Scientist: How does a small helical binder grip a surface that mixes hydrophobic side chains with arginines and exposed loops? The target is a HIT family protein from the Rhizobium/Agrobacterium group.

Target sequence: MNFEDDCIFCRITSRRSPALIVYESTHFICFFPIKPDVYGHILIVSRNHYPDLEHSPPDIGSDLFATVRTLFDRCRKRIQATGFNLLAANGTSAGQSVDHLHFHFLPRLDNDGLDAWPVFPSISPNLTELFELLSGQDGDA

Starting minibinder: GFNALESEEGQQLYILFPEAETLVVWYEKGFIKKLTDDSIEMIFEFKESYEKNKDKGYFTEEELSEMKEVLDKAFAIIKKQNQ

This is the structural model for those sequences.
């Protein structure tokens, strides 16, 4: 029963602030944002206040994917979406601005003019050295 | 508006309107070439909900005008598609 009184998402999930709720699951409430980024943008917000993914229960993920499938089926049928992006920003370095676990569901169409995959700077890693660095003896073999 | 969020009927219309608006905008931009039977059914749900609730005082004049505009555009598309 995690609740933070000054968290806007807590206030929405506890029905203390209004929202246009499209769907609810065991762990999530899904609603239209006030300032959407794209047409059909839906926020998927945890009912309980977890600051981020690592503070959430490990089994919340199966409900998330079931929720995403339900939202996509709705959007496919009702607004003829052909795809979606599921986005999260976990931590301030990734741009998380509300410290309450949430995801962005963005319905997509072919050639809709959006690019949810940013242009990254070119890199030229030594893949062998990178593999040795990241797969070292830190874990038990 | 938010008085409508306290009734199932008002909530339904607030969900149907952005769905209908999205569909119309996507058609106008050329991303959708033809409405499917399922999306047309959603437009009829929107019309029915609008007609039942427009006079109940749940919505501002501006909200009703925006909904009516989207509804008219959606039905113009359906009519053109049936020709």
């Amino acid at each position: 029963m995690n609740f933070e009184d000054d968290c806007i998402f807590c206030r929405i999930t506890s029905r203390r602030s209004p929202a246009l709720i499209v769907y609810e699951s065991t762990h999530f409430i899904c609603f239209f944002p006030i300032k959407p980024d794209v047409y059909g943008h839906i926020l998927i917000v945890s009912r309980n206040h977890y600051p981020d993914l690592e503070h959430s229960p490990p089994d919340i993920g199966s409900d998330l994917f079931a929720t995403v499938r339900t939202l996509f089926d709705r959007c496919r049928k009702r607004i003829q979406a052909t795809g979606f992006n599921l986005l999260a920003a976990n931590g301030t370095s990734a741009g998380q601005s509300v410290d309450h676990l949430h995801f962005h569901f963005l319905p997509r169409l072919d050639n809709d003019g959006l690019d949810a995959w940013p242009v990254f700077p070119s890199i030229s890693p030594n893949l062998t050295e990178l593999f040795e660095l990241l797969s070292g003896q830190d874990g038990d073999a | 508006g938010f008085n409508a969020l306290e009734s199932e009927e008002g909530q339904q219309l607030y969900i149907l309107f952005p769905e209908a608006e999205t569909l119309v905008v996507w058609y106008e931009k050329g991303f959708i070439k033809k409405l499917t039977d399922d999306s047309i059914e959603m437009i009829f749900e929107f019309k029915e909900s609008y007609e039942k609730n427009k006079d109940k005082g749940y919505f501002t004049e501006e909200e009703l005008s925006e909904m009516k505009e989207v509804l008219d555009k959606a039905f113009a598309i359906i009519k053109k598609q049936n020709q």

Colleague: It has to bury the nonpolar parts while giving charged and polar groups partners. The structures and binding outcomes here are all computed, not measured. Each variant is compared with the parent sequence, meaning the best design so far.

Scientist: What does W26Y do? Binder Trp26, in the first helix, rests on target Ile79, Ala81, Pro107 and Leu109.

Colleague: It scores far below the parent sequence, with no reliable binding pose. In this background, the smaller ring may cover that hydrophobic patch too poorly.

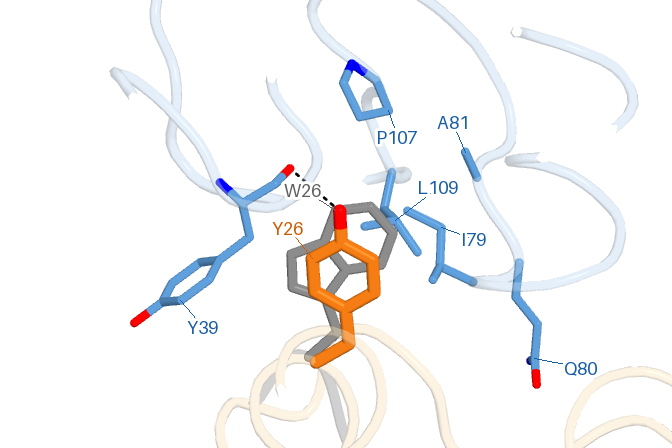
W26Y near target Ile79, Pro107 and Leu109, with the old side chain gray, the new one orange and target residues blue. Throughout, dashed lines are the polar contacts of just the one model drawn; the text follows the consensus of the predictions, so the two can differ.

Scientist: And I15V, L23E and W26M together? Trp26's helix also sets Ile15 against target Ile21, and Leu23 against target Ile79 and Gln80.

Colleague: The calculation strongly disfavors this variant and cannot place it confidently. A carboxylate beside target Ile79 could be costly, but any of the changes might contribute.

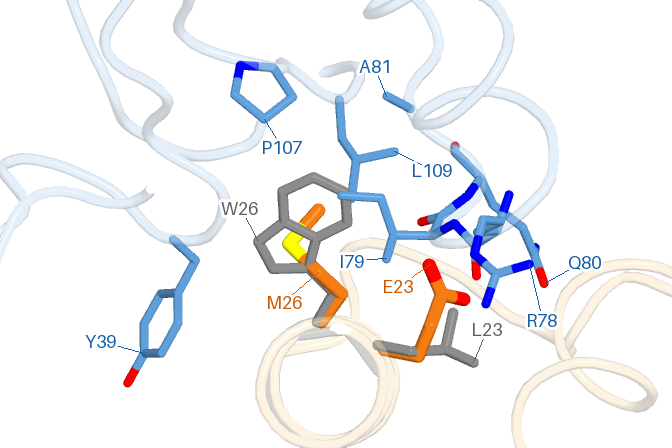
W26M and L23E, overlaid on the parent pose, near target Ile79, Gln80 and Leu109.

Scientist: What about S39A? Ser39, in the binder's second helix, packs and hydrogen-bonds with target Gln80.

Colleague: It scores about level with the parent sequence, which stays. Alanine still touches Gln80, so the hydrogen bond seems dispensable.

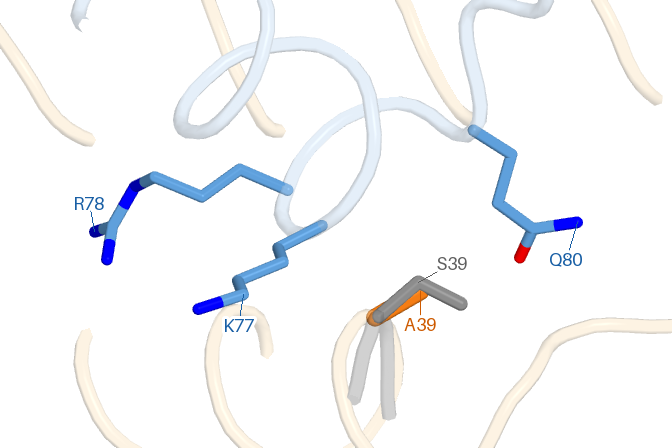
S39A beside target Arg78 and Gln80.

Scientist: How does F31I fare? Binder Phe31 lies in a loop against target Leu109, Asn111 and Asp112.

Colleague: It scores far lower, and its docking is uncertain. This version of the interface may depend on the ring's reach.

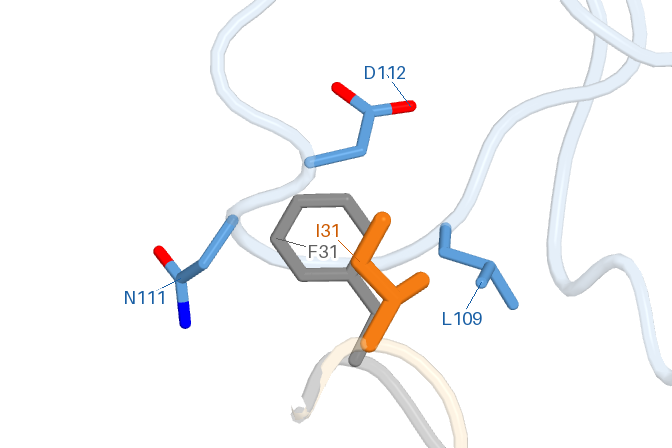
F31I, overlaid on the parent pose, near target Leu109, Asn111 and Asp112.

Scientist: Take F2M with D38N. Phe2, in the binder's opening loop, touches target Pro18, and Asp38, in the second helix, touches target Lys77.

Colleague: The score is essentially unchanged, so neither is kept. Met2 finds no lasting contact, Asn38 still meets Lys77, and binder Ile15 picks up target Phe32. Neither the ring nor the charge looks essential.

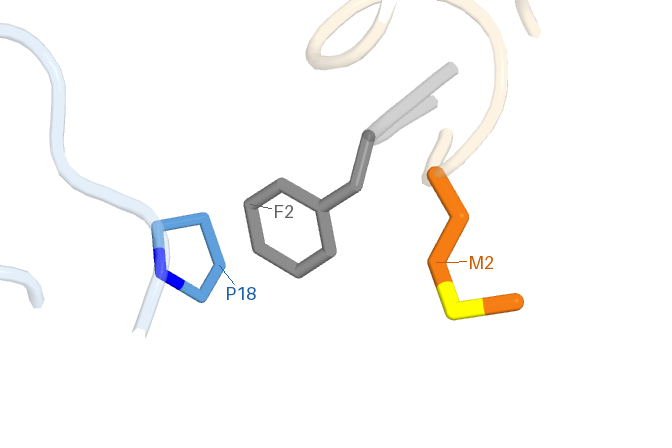
F2M beside target Pro18.

Scientist: What happens with E19R? Glu19, in the binder's first helix, forms salt bridges with target Arg74 and Arg78 and packs against Arg78 and Ile79.

Colleague: It is heavily disfavored, with no dependable pose. The likely cause is losing the salt bridges and setting a positive charge among arginines.

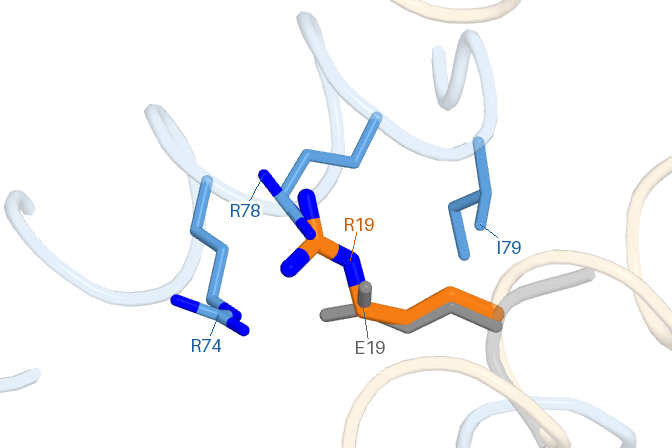
E19R, overlaid on the parent pose, near target Arg74, Arg78 and Ile79.

Scientist: Consider E19Q, F31V and L35P. These alter the glutamate facing the target arginines, the ring on target Leu109, and a loop leucine that grazes target Gln80.

Colleague: The variant scores far below the parent sequence, and no clear complex emerges. Glutamine cannot form salt bridges, valine is small and proline restricts the backbone, so the cause is ambiguous.

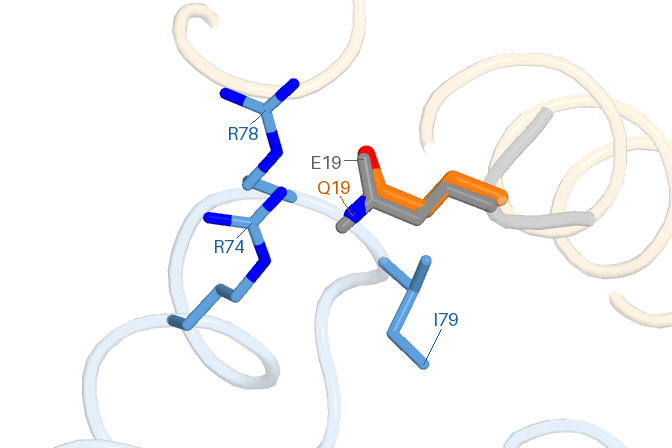
E19Q, overlaid on the parent pose, near target Arg74 and Arg78.

Scientist: And I15F, L23F and L35S? Binder Ile15 meets target Ile21, Leu23 meets target Ile79 and Gln80, and Leu35 only brushes Gln80.

Colleague: This set scores much lower and lacks a convincing pose. The rings may crowd the helix face, though the serine could also matter.

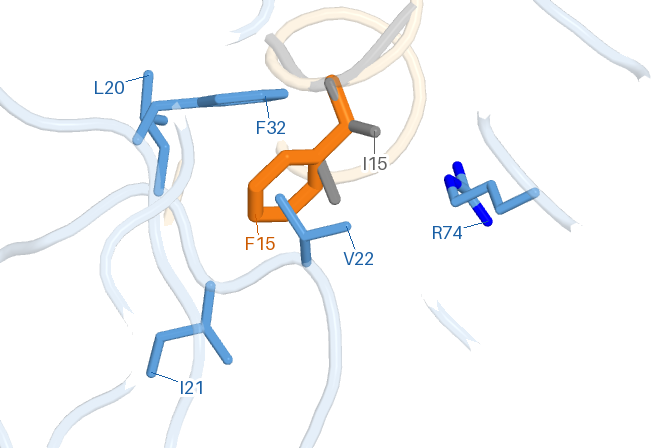
I15F, overlaid on the parent pose, near target Leu20, Ile21 and Phe32.

Scientist: What of I32Y? The binder's loop residue Ile32 contacts target Gln80 and Leu109.

Colleague: The calculation has no real preference, and isoleucine stays. Tyrosine touches the same residues, suggesting room for a ring but no reward for it.

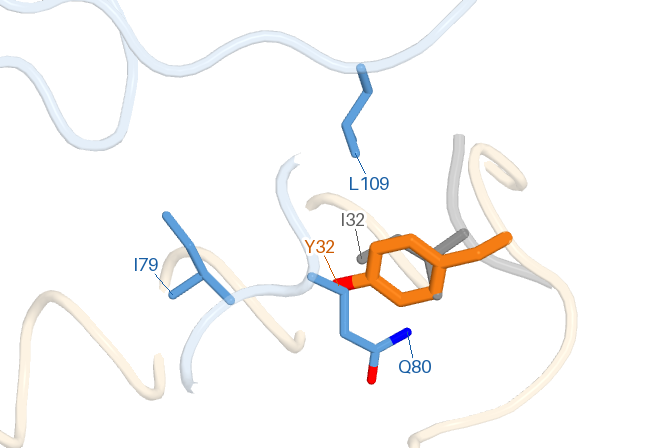
I32Y beside target Gln80 and Leu109.

Scientist: Suppose we combine P18Y, F31I and S39A. Binder Pro18, in the first helix, touches target Phe32, while Phe31 covers the target's Leu109 loop and Ser39 bonds to target Gln80.

Colleague: That scores above the parent sequence, and all three changes carry forward. Tyr18 packs on target Phe32 and Gly40 and hydrogen-bonds to the Gly40 backbone. Ile31 keeps Leu109 and Asp112, and Ala39 keeps Gln80. Elsewhere, binder Ile15 gains target Leu20 and Phe32, while Trp26 loses target Ala81 and Pro107.

Separately, F31I is strongly disfavored and S39A neutral, so the tyrosine's new anchor is a plausible explanation, though P18Y is never tested alone.

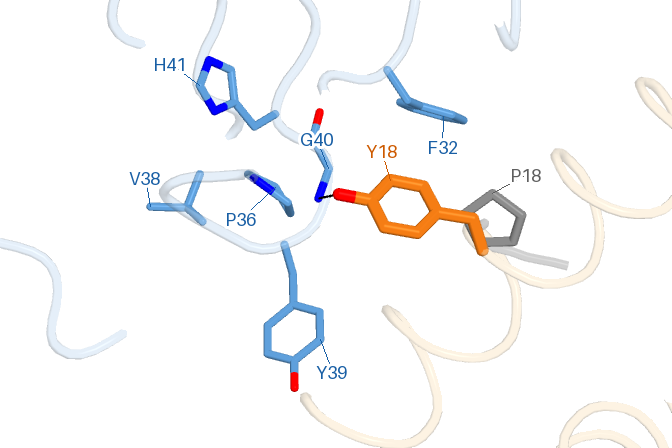
P18Y near target Phe32, Tyr39 and Gly40.

Scientist: From there, what about I32F, D38E and E45P? Binder Ile32 touches target Leu109, Asp38 touches target Lys77, and Glu45, in the second helix, forms a salt bridge with target Arg78.

Colleague: The score falls far below the new parent's, leaving the pose unresolved. Proline is my suspect, since it removes a charge partner and can disrupt a helix, but it is not isolated.

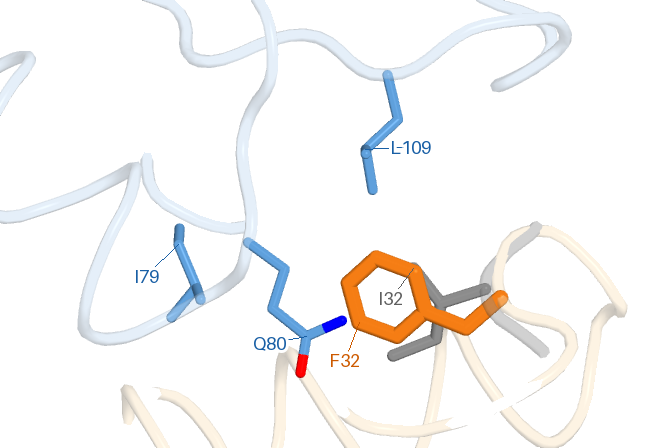
I32F, overlaid on the parent pose, near target Gln80 and Leu109.

Scientist: And L16E, L23I and D38R? Leu16, in the binder's first helix, skims target Arg78, Leu23 lies on target Ile79 and Gln80, and Asp38 meets target Lys77.

Colleague: They are strongly disfavored together, without a trustworthy pose. Arginine may repel Lys77, or the branched isoleucine may fit poorly.

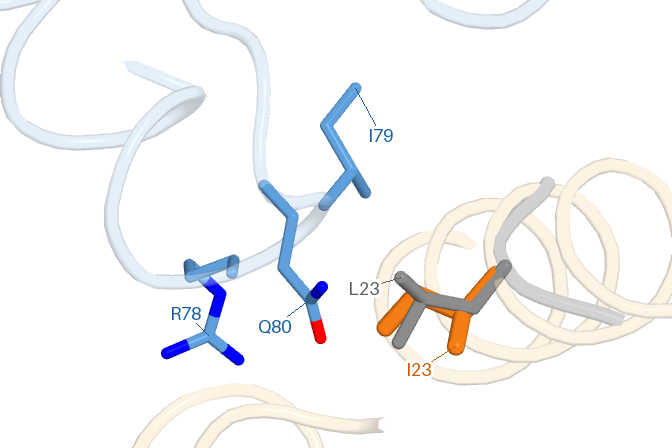
L23I, overlaid on the parent pose, near target Ile79 and Gln80.

Scientist: How about Y18Q, E19Q and I31V? The old residues engage target Phe32 and Gly40, the arginine pair, and target Leu109 and Asp112, respectively.

Colleague: The variant scores far lower, with no settled binding mode. It gives up a ring, a charge and some bulk at once, and each loss could count.

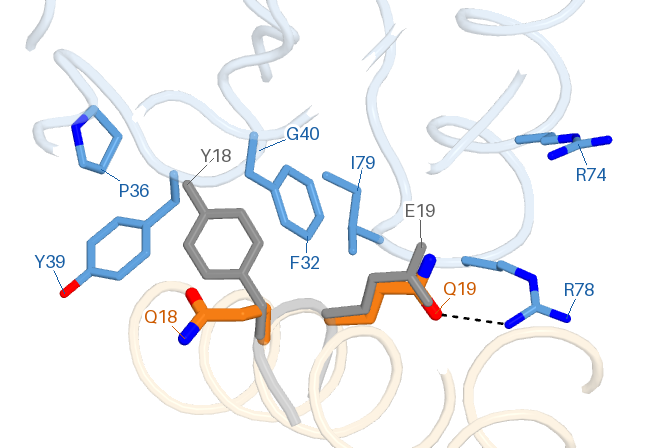
E19Q and Y18Q near target Phe32, Gly40, Arg74 and Arg78.

Scientist: Take L16T, E19K and V25F, all in the binder's first helix. Leu16 grazes target Arg78, Glu19 pairs with the arginines, and Val25 sits on target Tyr39.

Colleague: The calculation strongly disfavors them and offers no firm pose. Charge reversal would fit the E19R result, though the other changes may add to the penalty.

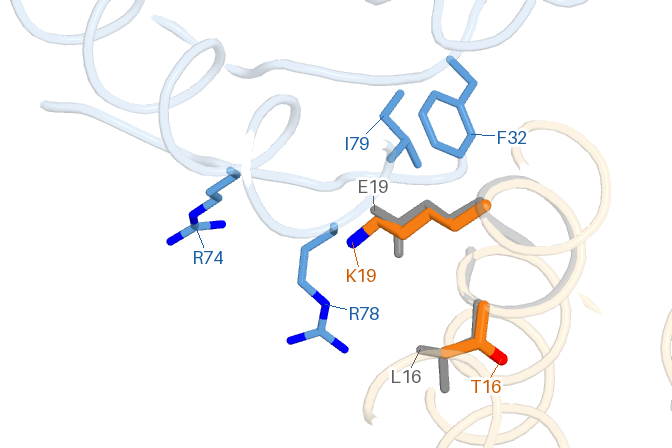
E19K and L16T near target Arg74 and Arg78.

Scientist: What do L5Y and A39I do? Leu5, in the binder's opening loop, packs against target Pro18 and Leu20, and Ala39 against target Gln80.

Colleague: They score far below the parent sequence, and placement is unreliable. Both add bulk, perhaps more than one of these sites can hold.

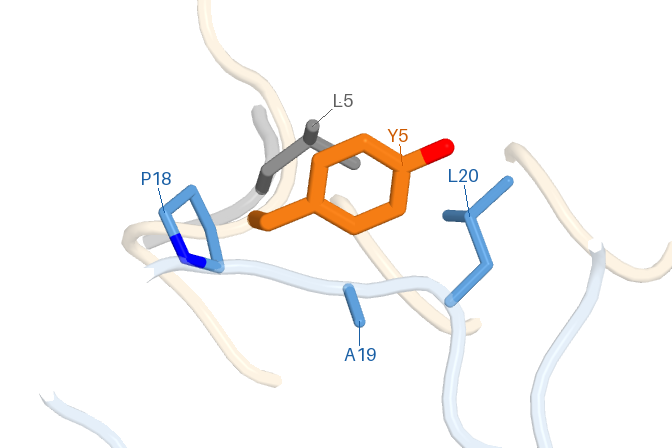
L5Y, overlaid on the parent pose, near target Pro18 and Leu20.

Scientist: And W26Y with L35F? Binder Trp26 now contacts target Tyr39, Ile79 and Leu109, while Leu35 has only slight contact with target Gln80.

Colleague: The pair is favored by the calculation and becomes the parent sequence. Tyr26 keeps Tyr39 and Leu109 but leaves Ile79, and Phe35 still only brushes Gln80, so the contacts do not explain the gain. W26Y alone scores far lower in the starting design, suggesting that the intervening changes or Phe35 alter what suits this position.

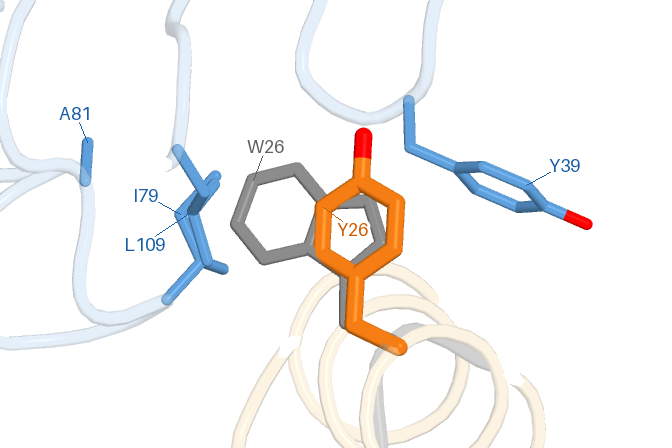
W26Y near target Tyr39, Ile79 and Leu109.

Scientist: What about T22I? Thr22, in the binder's first helix, packs against target Tyr39 and Ile79.

Colleague: It scores above the parent sequence and is kept. Ile22 has the same neighbors, and binder Ile32 gains contacts with target Gln80 and Leu109. Replacing a hydroxyl with hydrocarbon probably suits this nonpolar spot and favors the helix.

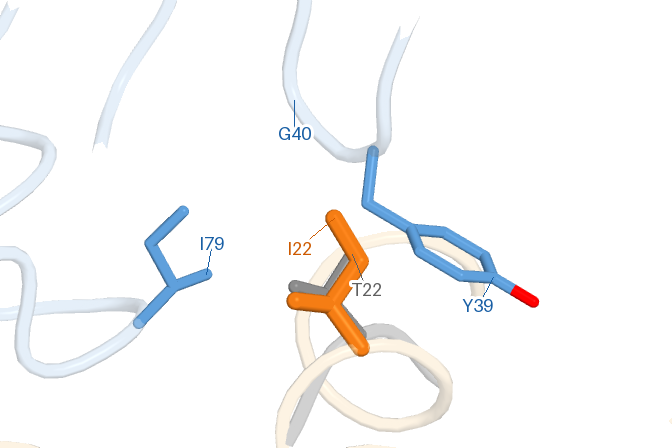
T22I beside target Tyr39 and Ile79.

Scientist: Which design comes out best overall?

Colleague: That one, carrying P18Y, T22I, W26Y, F31I, L35F and S39A. It scores far above the start, with a confidently predicted interface.

Final sequence: GFNALESEEGQQLYILFYEAEILVVYYEKGIIKKFTDDAIEMIFEFKESYEKNKDKGYFTEEELSEMKEVLDKAFAIIKKQNQ

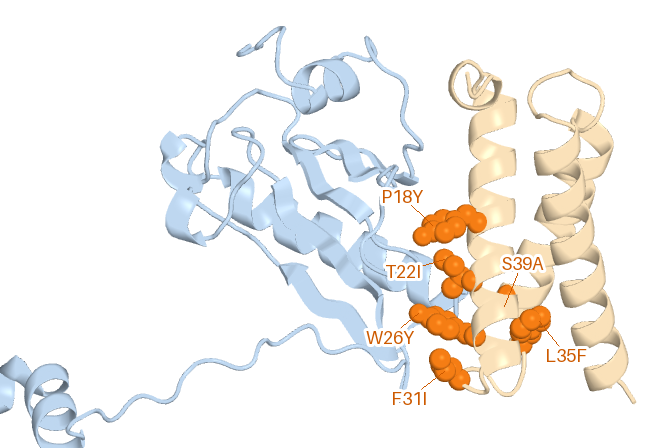
The final complex, with the target pale blue, the binder pale orange and side chains that differ from the start as orange spheres.

Scientist: So what does this target want from a binder?

Colleague: The predictions favor a largely hydrophobic helix face with an acid at binder position 19 for target Arg74 and Arg78, supported by Glu45. Binder Tyr18 offers a ring to target Phe32 and a hydrogen bond to Gly40. Ile22, Leu23 and Val25 cover target Tyr39 and Ile79, while Leu5, Tyr14 and Ile15 surround target Leu20.

An aromatic residue at binder position 26 and hydrophobic ones at 31 and 32 meet target Leu109, with the preferred sizes at 26 and 31 depending on the rest of the sequence. Target Gln80 takes backbone hydrogen bonds from binder Lys34 and Thr36, and a small residue suffices at position 39.

The predictions argue most clearly against positive charge at binder position 19. Evidence from combined changes also cautions against neutralizing that acid, replacing Leu23, adding bulk at 5 or 39, or putting proline in the second helix.